Editing a minibinder against Marinococcus ADP-ribose pyrophosphatase

The target is ADP-ribose pyrophosphatase from Marinococcus.

Target sequence: MDEEQAQGEHVISDHRGRKYITLDEPDGVVVLAKKEDAFLLIRQYRPAVDAVVVQLPGGGVEPGETLVQAARRELAEETGYTCGDLSYLGTMLPASWRSNDSTHIFFTDNLNVQQEQQLEDHENIQVYVLPITECIHKVKNNTFSDGELSFALFQAHLHGYLPIYG

Starting binder: MSKEEQVELIDEIIETLEKSKGLPKSTQEFIISVNLNNVEGLKGSNIKEPDEAIKELKKVKKKLEEEIAKE

Predicted starting complex, target first:
């Protein structure tokens, strides 16, 4: 590491003239949650792009959590649903040229009945459910632009959990 | 959420419900129950059929559009 500049939760690092962001907590988790022929997603306003974005439920890993614990917690907090088994689909590097961010992707097709916590998590997060085929179509036509969603769909297909048309 | 944003959300839900026709009833009920909870006036409704849900969504949309026109 050639240079480091501390800014609280991250530093600006330099390796041979290439600057990048080193986060203190670089790990996130998301869950591709399927119930029958539908996906459970979220809609959230994202100030960085000034738009409502359709995404997978997820968030940052907290100190002392395993990745699986974080995935279960975020799914419940954001949607009110719990799940049975979680399958690991892989780790996405969103922009390795810019930062050490890592997103760990999980899949479940074993959603449990929604609990009473849907309204507590975030006023700005809307839980949204749509058919698998509609979701895939919206990724294909770029109505949905989230990279983690697209990565998860592709990985779920490669692992044999989802057929993909077309 | 502005009234214009609510109209856009309702249009998205209507499209989703139209595309749910042909899926099993349990899937349709899941889609309806979750998505209608995002719409003021329809939260907690016991609507189980896509066409009924669409009809109620159109009523809410029409009311919102009339309110927007008065502003």
């Amino acid at each position: 590491m050639d240079e480091e500049q501390a800014q609280g939760e991250h530093v600006i690092s330099d390796h041979r003239g290439r600057k990048y962001i080193t986060l203190d907590e670089p790990d996130g988790v998301v869950v591709l949650a399927k119930k029958e022929d539908a996906f459970l997603l979220i809609r959230q306003y994202r100030p960085a792009v000034d738009a409502v974005v359709v995404q997978l439920p997820g968030g940052g890993v907290e100190p002392g959590e395993t990745l699986v614990q974080a995935a279960r917690r975020e799914l419940a907090e954001e949607t009110g649903y719990t799940c049975g088994d979680l399958s690991y689909l892989g780790t996405m590097l969103p922009a390795s040229w810019r930062s050490n961010d890592s997103t760990h992707i999980f899949f479940t097709d074993n959603l449990n009945v929604q609990q009473e916590q849907q309204l507590e998590d975030h006023e700005n997060i809307q839980v949204y459910v749509l058919p698998i085929t509609e979701c895939i179509h919206k990724v294909k036509n770029n109505t949905f632009s989230d990279g983690e969603l697209s990565f998860a769909l592709f990985q779920a297909h490669l692992h044999g959990y989802l057929p993909i048309y077309g | 959420m502005s009234k214009e944003e609510q109209v856009e959300l309702i249009d998205e839900i209507i499209e989703t419900l139209e595309k749910s026709k042909g899926l099993p009833k349990s899937t349709q009920e899941f889609i309806i129950s979750v998505n209608l909870n995002n719409v003021e006036g329809l939260k907690g409704s016991n609507i189980k059929e896509p066409d009924e849900a669409i009809k109620e969504l159109k009523k809410v949309k029409k009311k919102l559009e009339e309110e927007i026109a008065k502003e």

The structures and binding effects described here are plausible, but all are computed and none is measured.

1. Problem: What does L9F/E12D do to the starting binder? Solution: It brings a predicted gain and becomes the running best. In the binder's first helix, Phe9 keeps leucine's contacts with target Arg43 and Tyr128 and also reaches Gln126. Asp12 retains the salt bridge to target Arg43 but loses a backbone hydrogen bond with Tyr128. The broad ring may cover this surface better, though neither edit is tested alone.

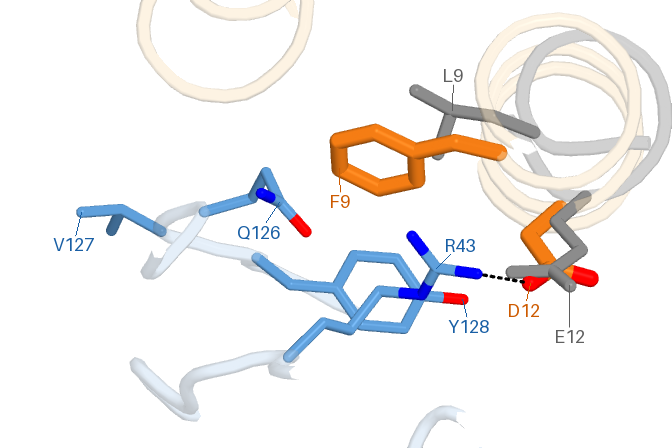
L9F/E12D beside target Arg43, Gln126 and Tyr128, with old side chains gray, new ones orange and target residues blue. Dashes in these pictures mark polar contacts in a single prediction; some don't hold up in repeat predictions, and the text doesn't count them.

2. Problem: How does F9Y/L23I/P24H/I31V fare? Solution: It scores far below the running best. Binder Tyr9 hydrogen-bonds to the backbone of target Val127 but leaves Tyr128. Binder Ile23 and Val31 give up target Asp37 and Ala38 respectively, and binder Thr27 loses its hydrogen bonds to target Glu36. The new bond apparently cannot offset these losses.

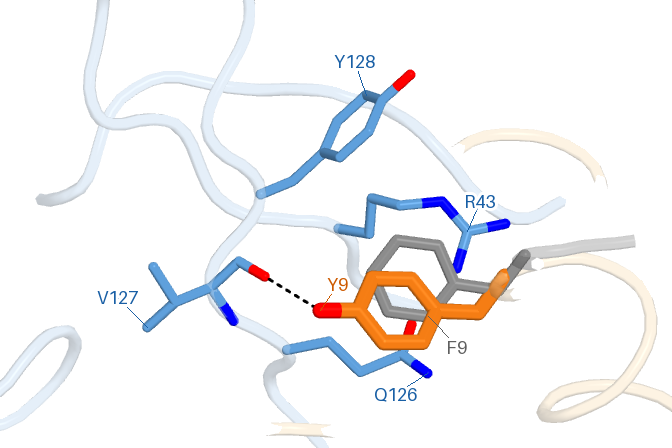
F9Y beside target Arg43, Val127 and Tyr128.

3. Problem: What follows from T16A/K19S/N38S/K70A? Solution: It is predicted to be tolerated, and the running best stands. Without a hydroxyl, binder Ala16 loses hydrogen bonds to target Tyr128 and Glu134 but still touches Leu130. Binder Ser19 stays against target Glu134, Ser38 drops a bond to the target's backbone, and position 70 has no lasting contact. The lost bonds seem dispensable here.

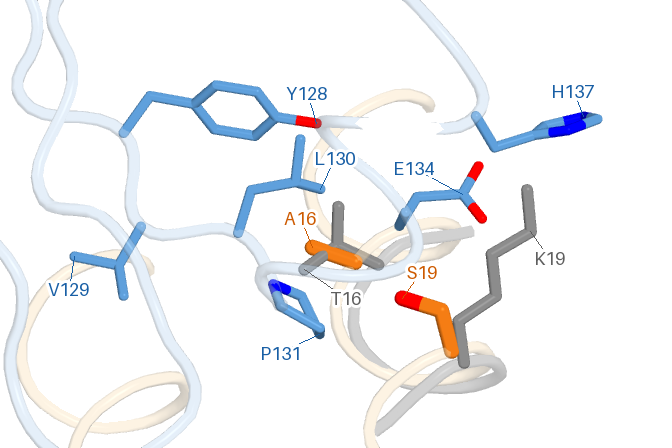
T16A/K19S near target Tyr128, Leu130 and Glu134.

4. Problem: What is the effect of M1L/F9N/F30L/N35H? Solution: The predicted loss is large. Binder Asn9 trades the ring's broad packing for a hydrogen bond to target Arg43, and Leu30 no longer reaches target Ala38. Although His35 adds contact with target Tyr128, binder Asp12 and Glu15 lose their salt bridges. Removing both phenylalanines is a plausible cause.

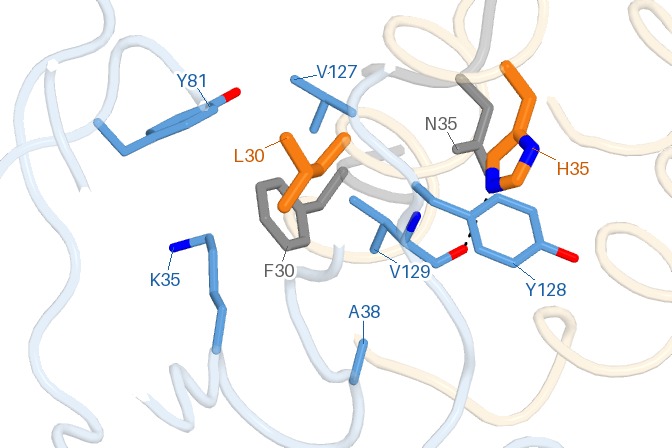
F30L/N35H among target Ala38, Tyr81, Tyr128 and Val129.

5. Problem: Where does T16A/K19N land? Solution: It scores above the running best and is carried forward. Binder Ala16 again keeps only target Leu130, while Asn19 makes a hydrogen bond to target Glu134 that lysine did not. Mutant 3 shares Ala16 without improving, which suggests a role for Asn19, although that mutant's other edits cloud the comparison.

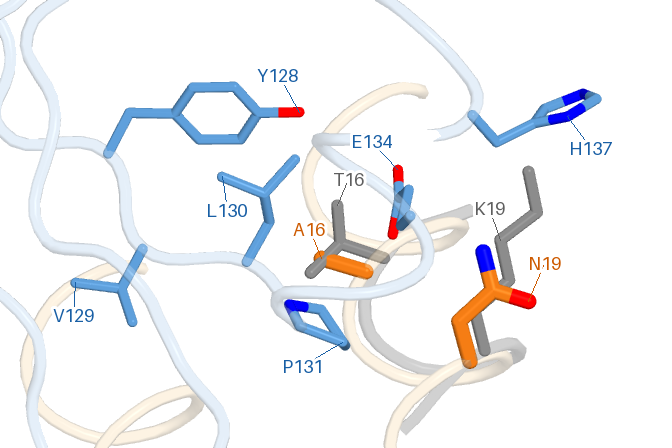
T16A/K19N near target Leu130 and Glu134.

6. Problem: What does V34D/N38D do? Solution: It is predicted to weaken binding. In the binder's second helix, Val34 rests against target Tyr81, Val127 and Val129. Its replacement hydrogen-bonds to that tyrosine but loses Val127, and binder Asp38 forfeits a bond to the target's backbone. Carboxylates favor water, so placing one on this nonpolar patch is probably costly.

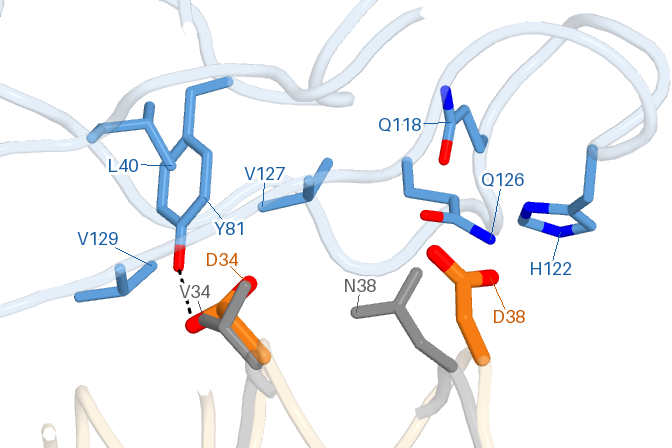
V34D/N38D beside target Tyr81, Val127 and Val129.

7. Problem: How does E8S/F9V/S26T/N35F compare? Solution: It is far less likely to bind, by the model. Binder Val9 only grazes the surface that phenylalanine covered. Binder Phe35 gains contact with target Tyr128, but its ring cannot replace asparagine's hydrogen bond to the Val129 backbone. Contacts at binder positions 8 and 26 hardly change, so suspicion falls on the other edits.

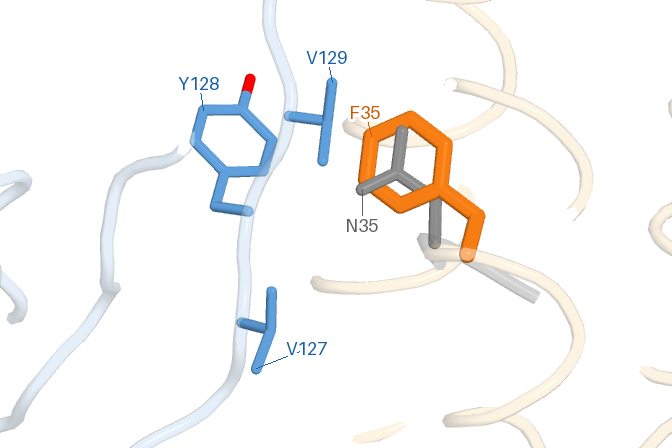
N35F beside target Tyr128 and Val129.

8. Problem: What comes of L23H/V34I? Solution: The result is a predicted loss. In the binder's loop, His23 hydrogen-bonds to target Asp37 but abandons Pro131, whereas binder Ile34 keeps valine's partners. The missing nonpolar contact with proline may be responsible, though crowding by isoleucine cannot be excluded.

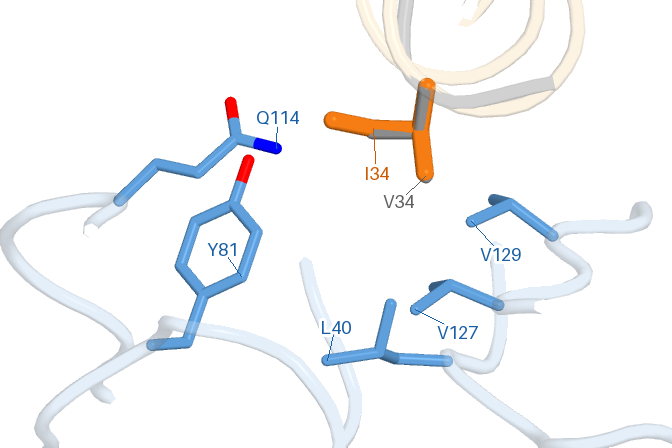
V34I against target Tyr81, Val127 and Val129.

9. Problem: What happens with S20D/I31L? Solution: The pair is predicted to be very damaging. Binder Asp20 brings a negative charge close to target Glu134. Binder Leu31 exchanges target Ala38 for Leu130, and binder Leu23 slips off target Asp37. Charge repulsion and altered side-chain branching could both contribute.

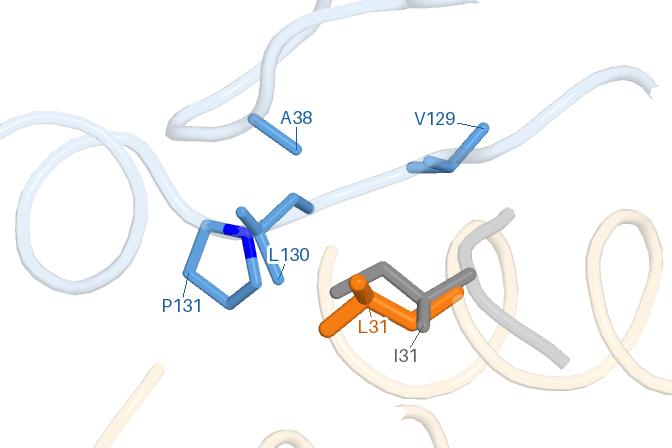
I31L among target Ala38, Val129, Leu130 and Pro131.

10. Problem: Where does E15M/N19Q/S26Q/I31L place? Solution: It scores well below the running best. Binder Met15 adds packing but cannot keep the salt bridge to target Lys138. Binder Gln19 loses the hydrogen bond to target Glu134, and binder Gln26 and Thr27 lose theirs to target Glu36. With Leu31 again missing target Ala38, both polar pairing and fit appear to suffer.

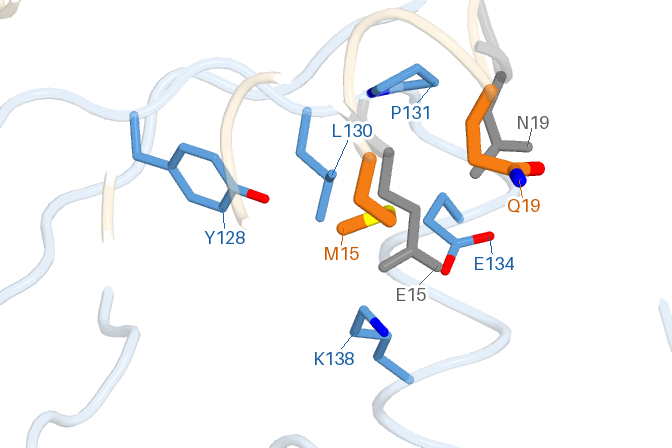
E15M/N19Q near target Leu130, Glu134 and Lys138.

11. Problem: What does E15V/F30L yield? Solution: A large predicted loss follows. Binder Val15 has no charge to pair with target Lys138, and Leu30 falls short of target Ala38 and Tyr81. Binder Ile31, Val34 and Asn35 also shed contacts, suggesting that the second helix sits less snugly.

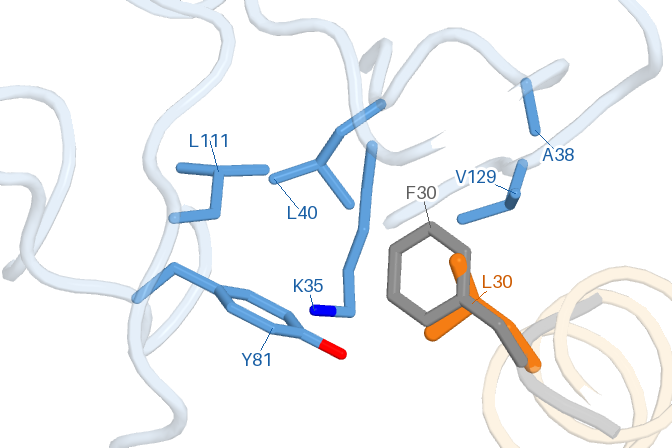
F30L among target Lys35, Ala38, Tyr81 and Val129.

12. Problem: How does E15R/L23A turn out? Solution: It is predicted to weaken binding greatly. Binder Arg15 puts a positive charge beside target Lys138, where glutamate made a salt bridge. Binder Ala23 is too short to hold target Asp37 and Pro131. Either change could account for the drop.

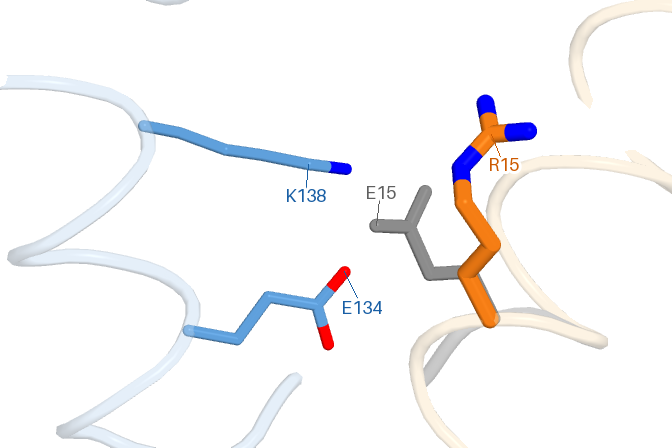
E15R beside target Glu134 and Lys138.

13. Problem: What about D12L/S26T/F30M/I31L? Solution: This mutant is less likely to bind, by the model. Uncharged binder Leu12 loses the salt bridge to target Arg43, and neither Met30 nor Leu31 touches target Ala38. Binder Thr26 preserves the hydroxyl and its bond to target Glu36, making it the least likely culprit.

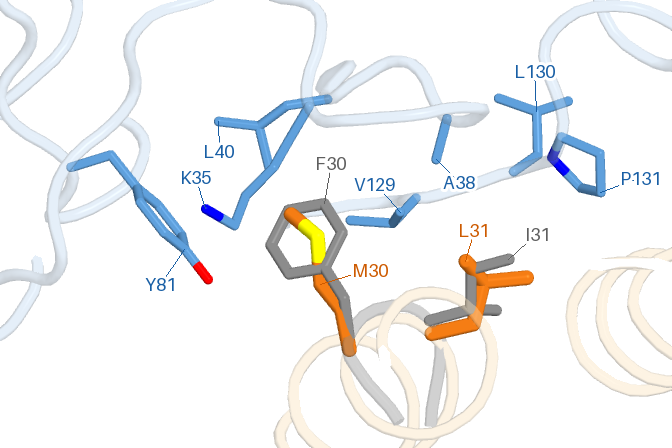
F30M/I31L near target Ala38, Tyr81 and Val129.

14. Problem: What is the outcome of E5L/P24S? Solution: It scores level with the running best and is not kept. Binder Leu5 finds a nonpolar partner in target Val52. Binder Ser24 gains a hydrogen bond to target Glu36 as binder Thr27 loses its backbone bond to that residue, perhaps an even trade.

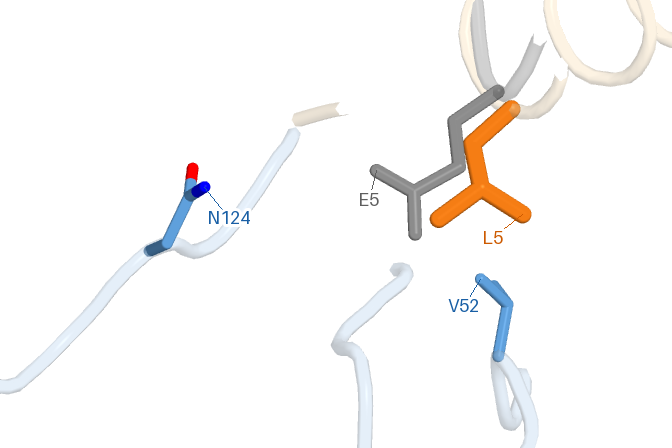
E5L beside target Val52 and Asn124.

15. Problem: How does F9I/S26D perform? Solution: It is predicted to be damaging. Binder Ile9 holds target Arg43 and Gln126 but misses Tyr128. Binder Asp26 replaces a hydrogen bond to target Glu36 with a neighboring like charge, which probably repels it.

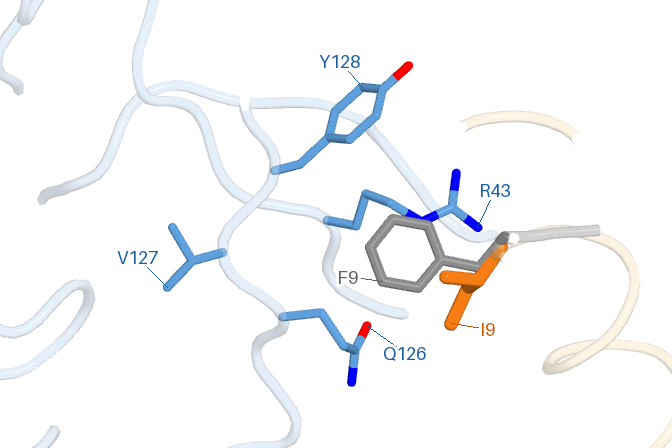
F9I beside target Arg43, Gln126 and Tyr128.

16. Problem: What does F9M/F30W bring? Solution: There is no clear predicted gain or loss, so the running best remains. Binder Trp30 extends to target Leu40 and Leu111 and hydrogen-bonds to Tyr81. Meanwhile, Met9 loses target Tyr128, and binder Ala16, Val34 and Asn35 lose some packing. The effects may cancel, or each may be small.

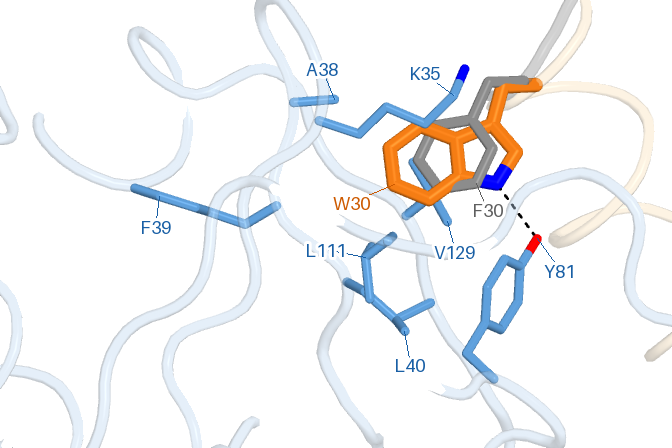
F30W among target Leu40, Tyr81 and Leu111.

17. Problem: Where does E5Q/Q6E/P24S/N38G stand? Solution: It is predicted to be advantageous and becomes the running best. Binder Gln5 meets target Val52, Glu6 hydrogen-bonds to target Gln126, and Met1 settles against target Gln44 and Val52. Binder Ser24 bonds to target Glu36, while Gly38 leaves the interface. Since P24S and a Val52 contact bring no gain in mutant 14, the wider engagement of the binder's N-terminus may matter, but no edit is isolated.

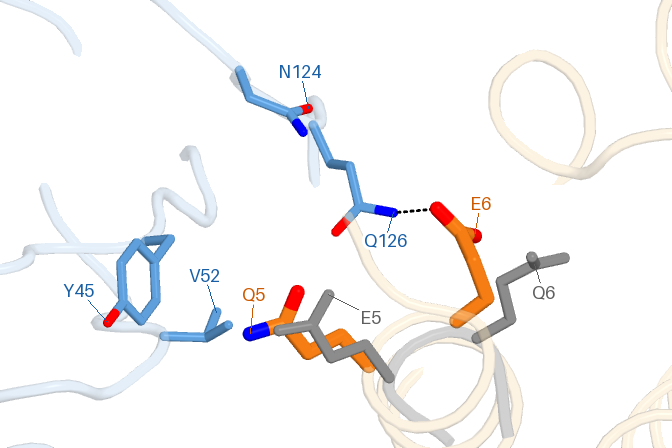
E5Q/Q6E near target Val52 and Gln126.

18. Problem: What results from E6D/F9L/N19Q/K43L? Solution: The predicted loss is steep. The binder's shorter Asp6 loses the hydrogen bond to target Gln126, and its longer Gln19 loses the one to target Glu134, suggesting that reach matters as well as chemistry. Binder Leu9 misses target Tyr128, while binder position 43 stays off the interface.

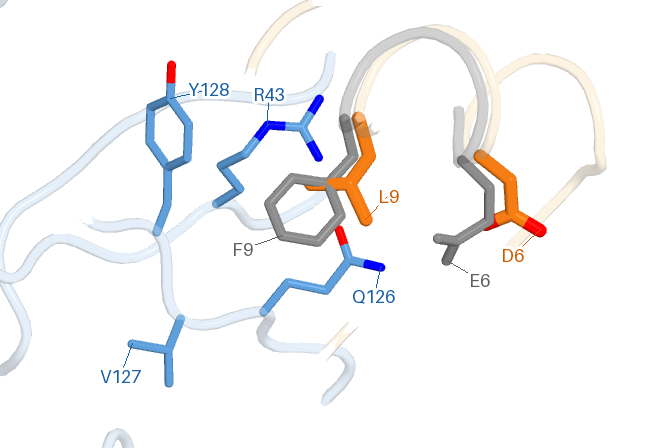
F9L/E6D beside target Arg43, Gln126 and Tyr128.

19. Problem: How does Q5Y/E8Q/N19G/G41A fare? Solution: It scores below the running best. Binder Tyr5 adds contact with target Tyr45, but Gly19 has no side chain to bond with target Glu134. Binder Met1 and Glu6 also lose the contacts gained in mutant 17, possibly because the bulky tyrosine displaces them.

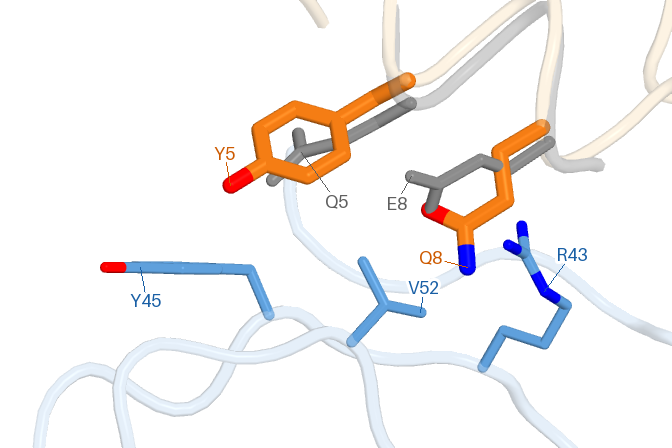
Q5Y/E8Q near target Arg43, Tyr45 and Val52.

The best design overall is mutant 17, which scores far above the start and carries E5Q/Q6E/L9F/E12D/T16A/K19N/P24S/N38G.

Final binder: MSKEQEVEFIDDIIEALENSKGLSKSTQEFIISVNLNGVEGLKGSNIKEPDEAIKELKKVKKKLEEEIAKE

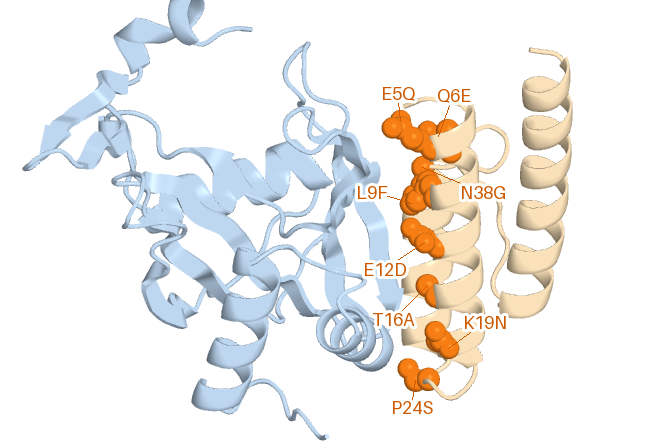
The final complex, with the target pale blue, the binder pale orange and side chains that differ from the start as orange spheres.

Because every mutant combines edits, the preferences at single positions are inferences. The predictions favor a nonpolar binder face along the target strand from Gln126 to Pro131. On the binder, that means Phe9 to span target Arg43, Gln126 and Tyr128, Leu23 and Ile31 against target Pro131, a large aromatic at 30 reaching target Ala38 and Tyr81, and a compact valine at 34. Alanine suffices at 16, and 38 can do without a side chain.

Around this face, the predictions favor polar groups of suitable length and charge. Binder Asp12 and Glu15 pair with target Arg43 and Lys138. Binder Glu6, Asn19 and Asn35 hydrogen-bond to target Gln126, Glu134 and the Val129 backbone respectively, and small hydroxyl side chains at binder positions 24, 26 and 27 serve target Glu36. They disfavor acids at binder positions 20, 26 and 34, removing the acid at 15, shrinking the rings at 9 and 30, and even conservative swaps at 31 that lose target Ala38.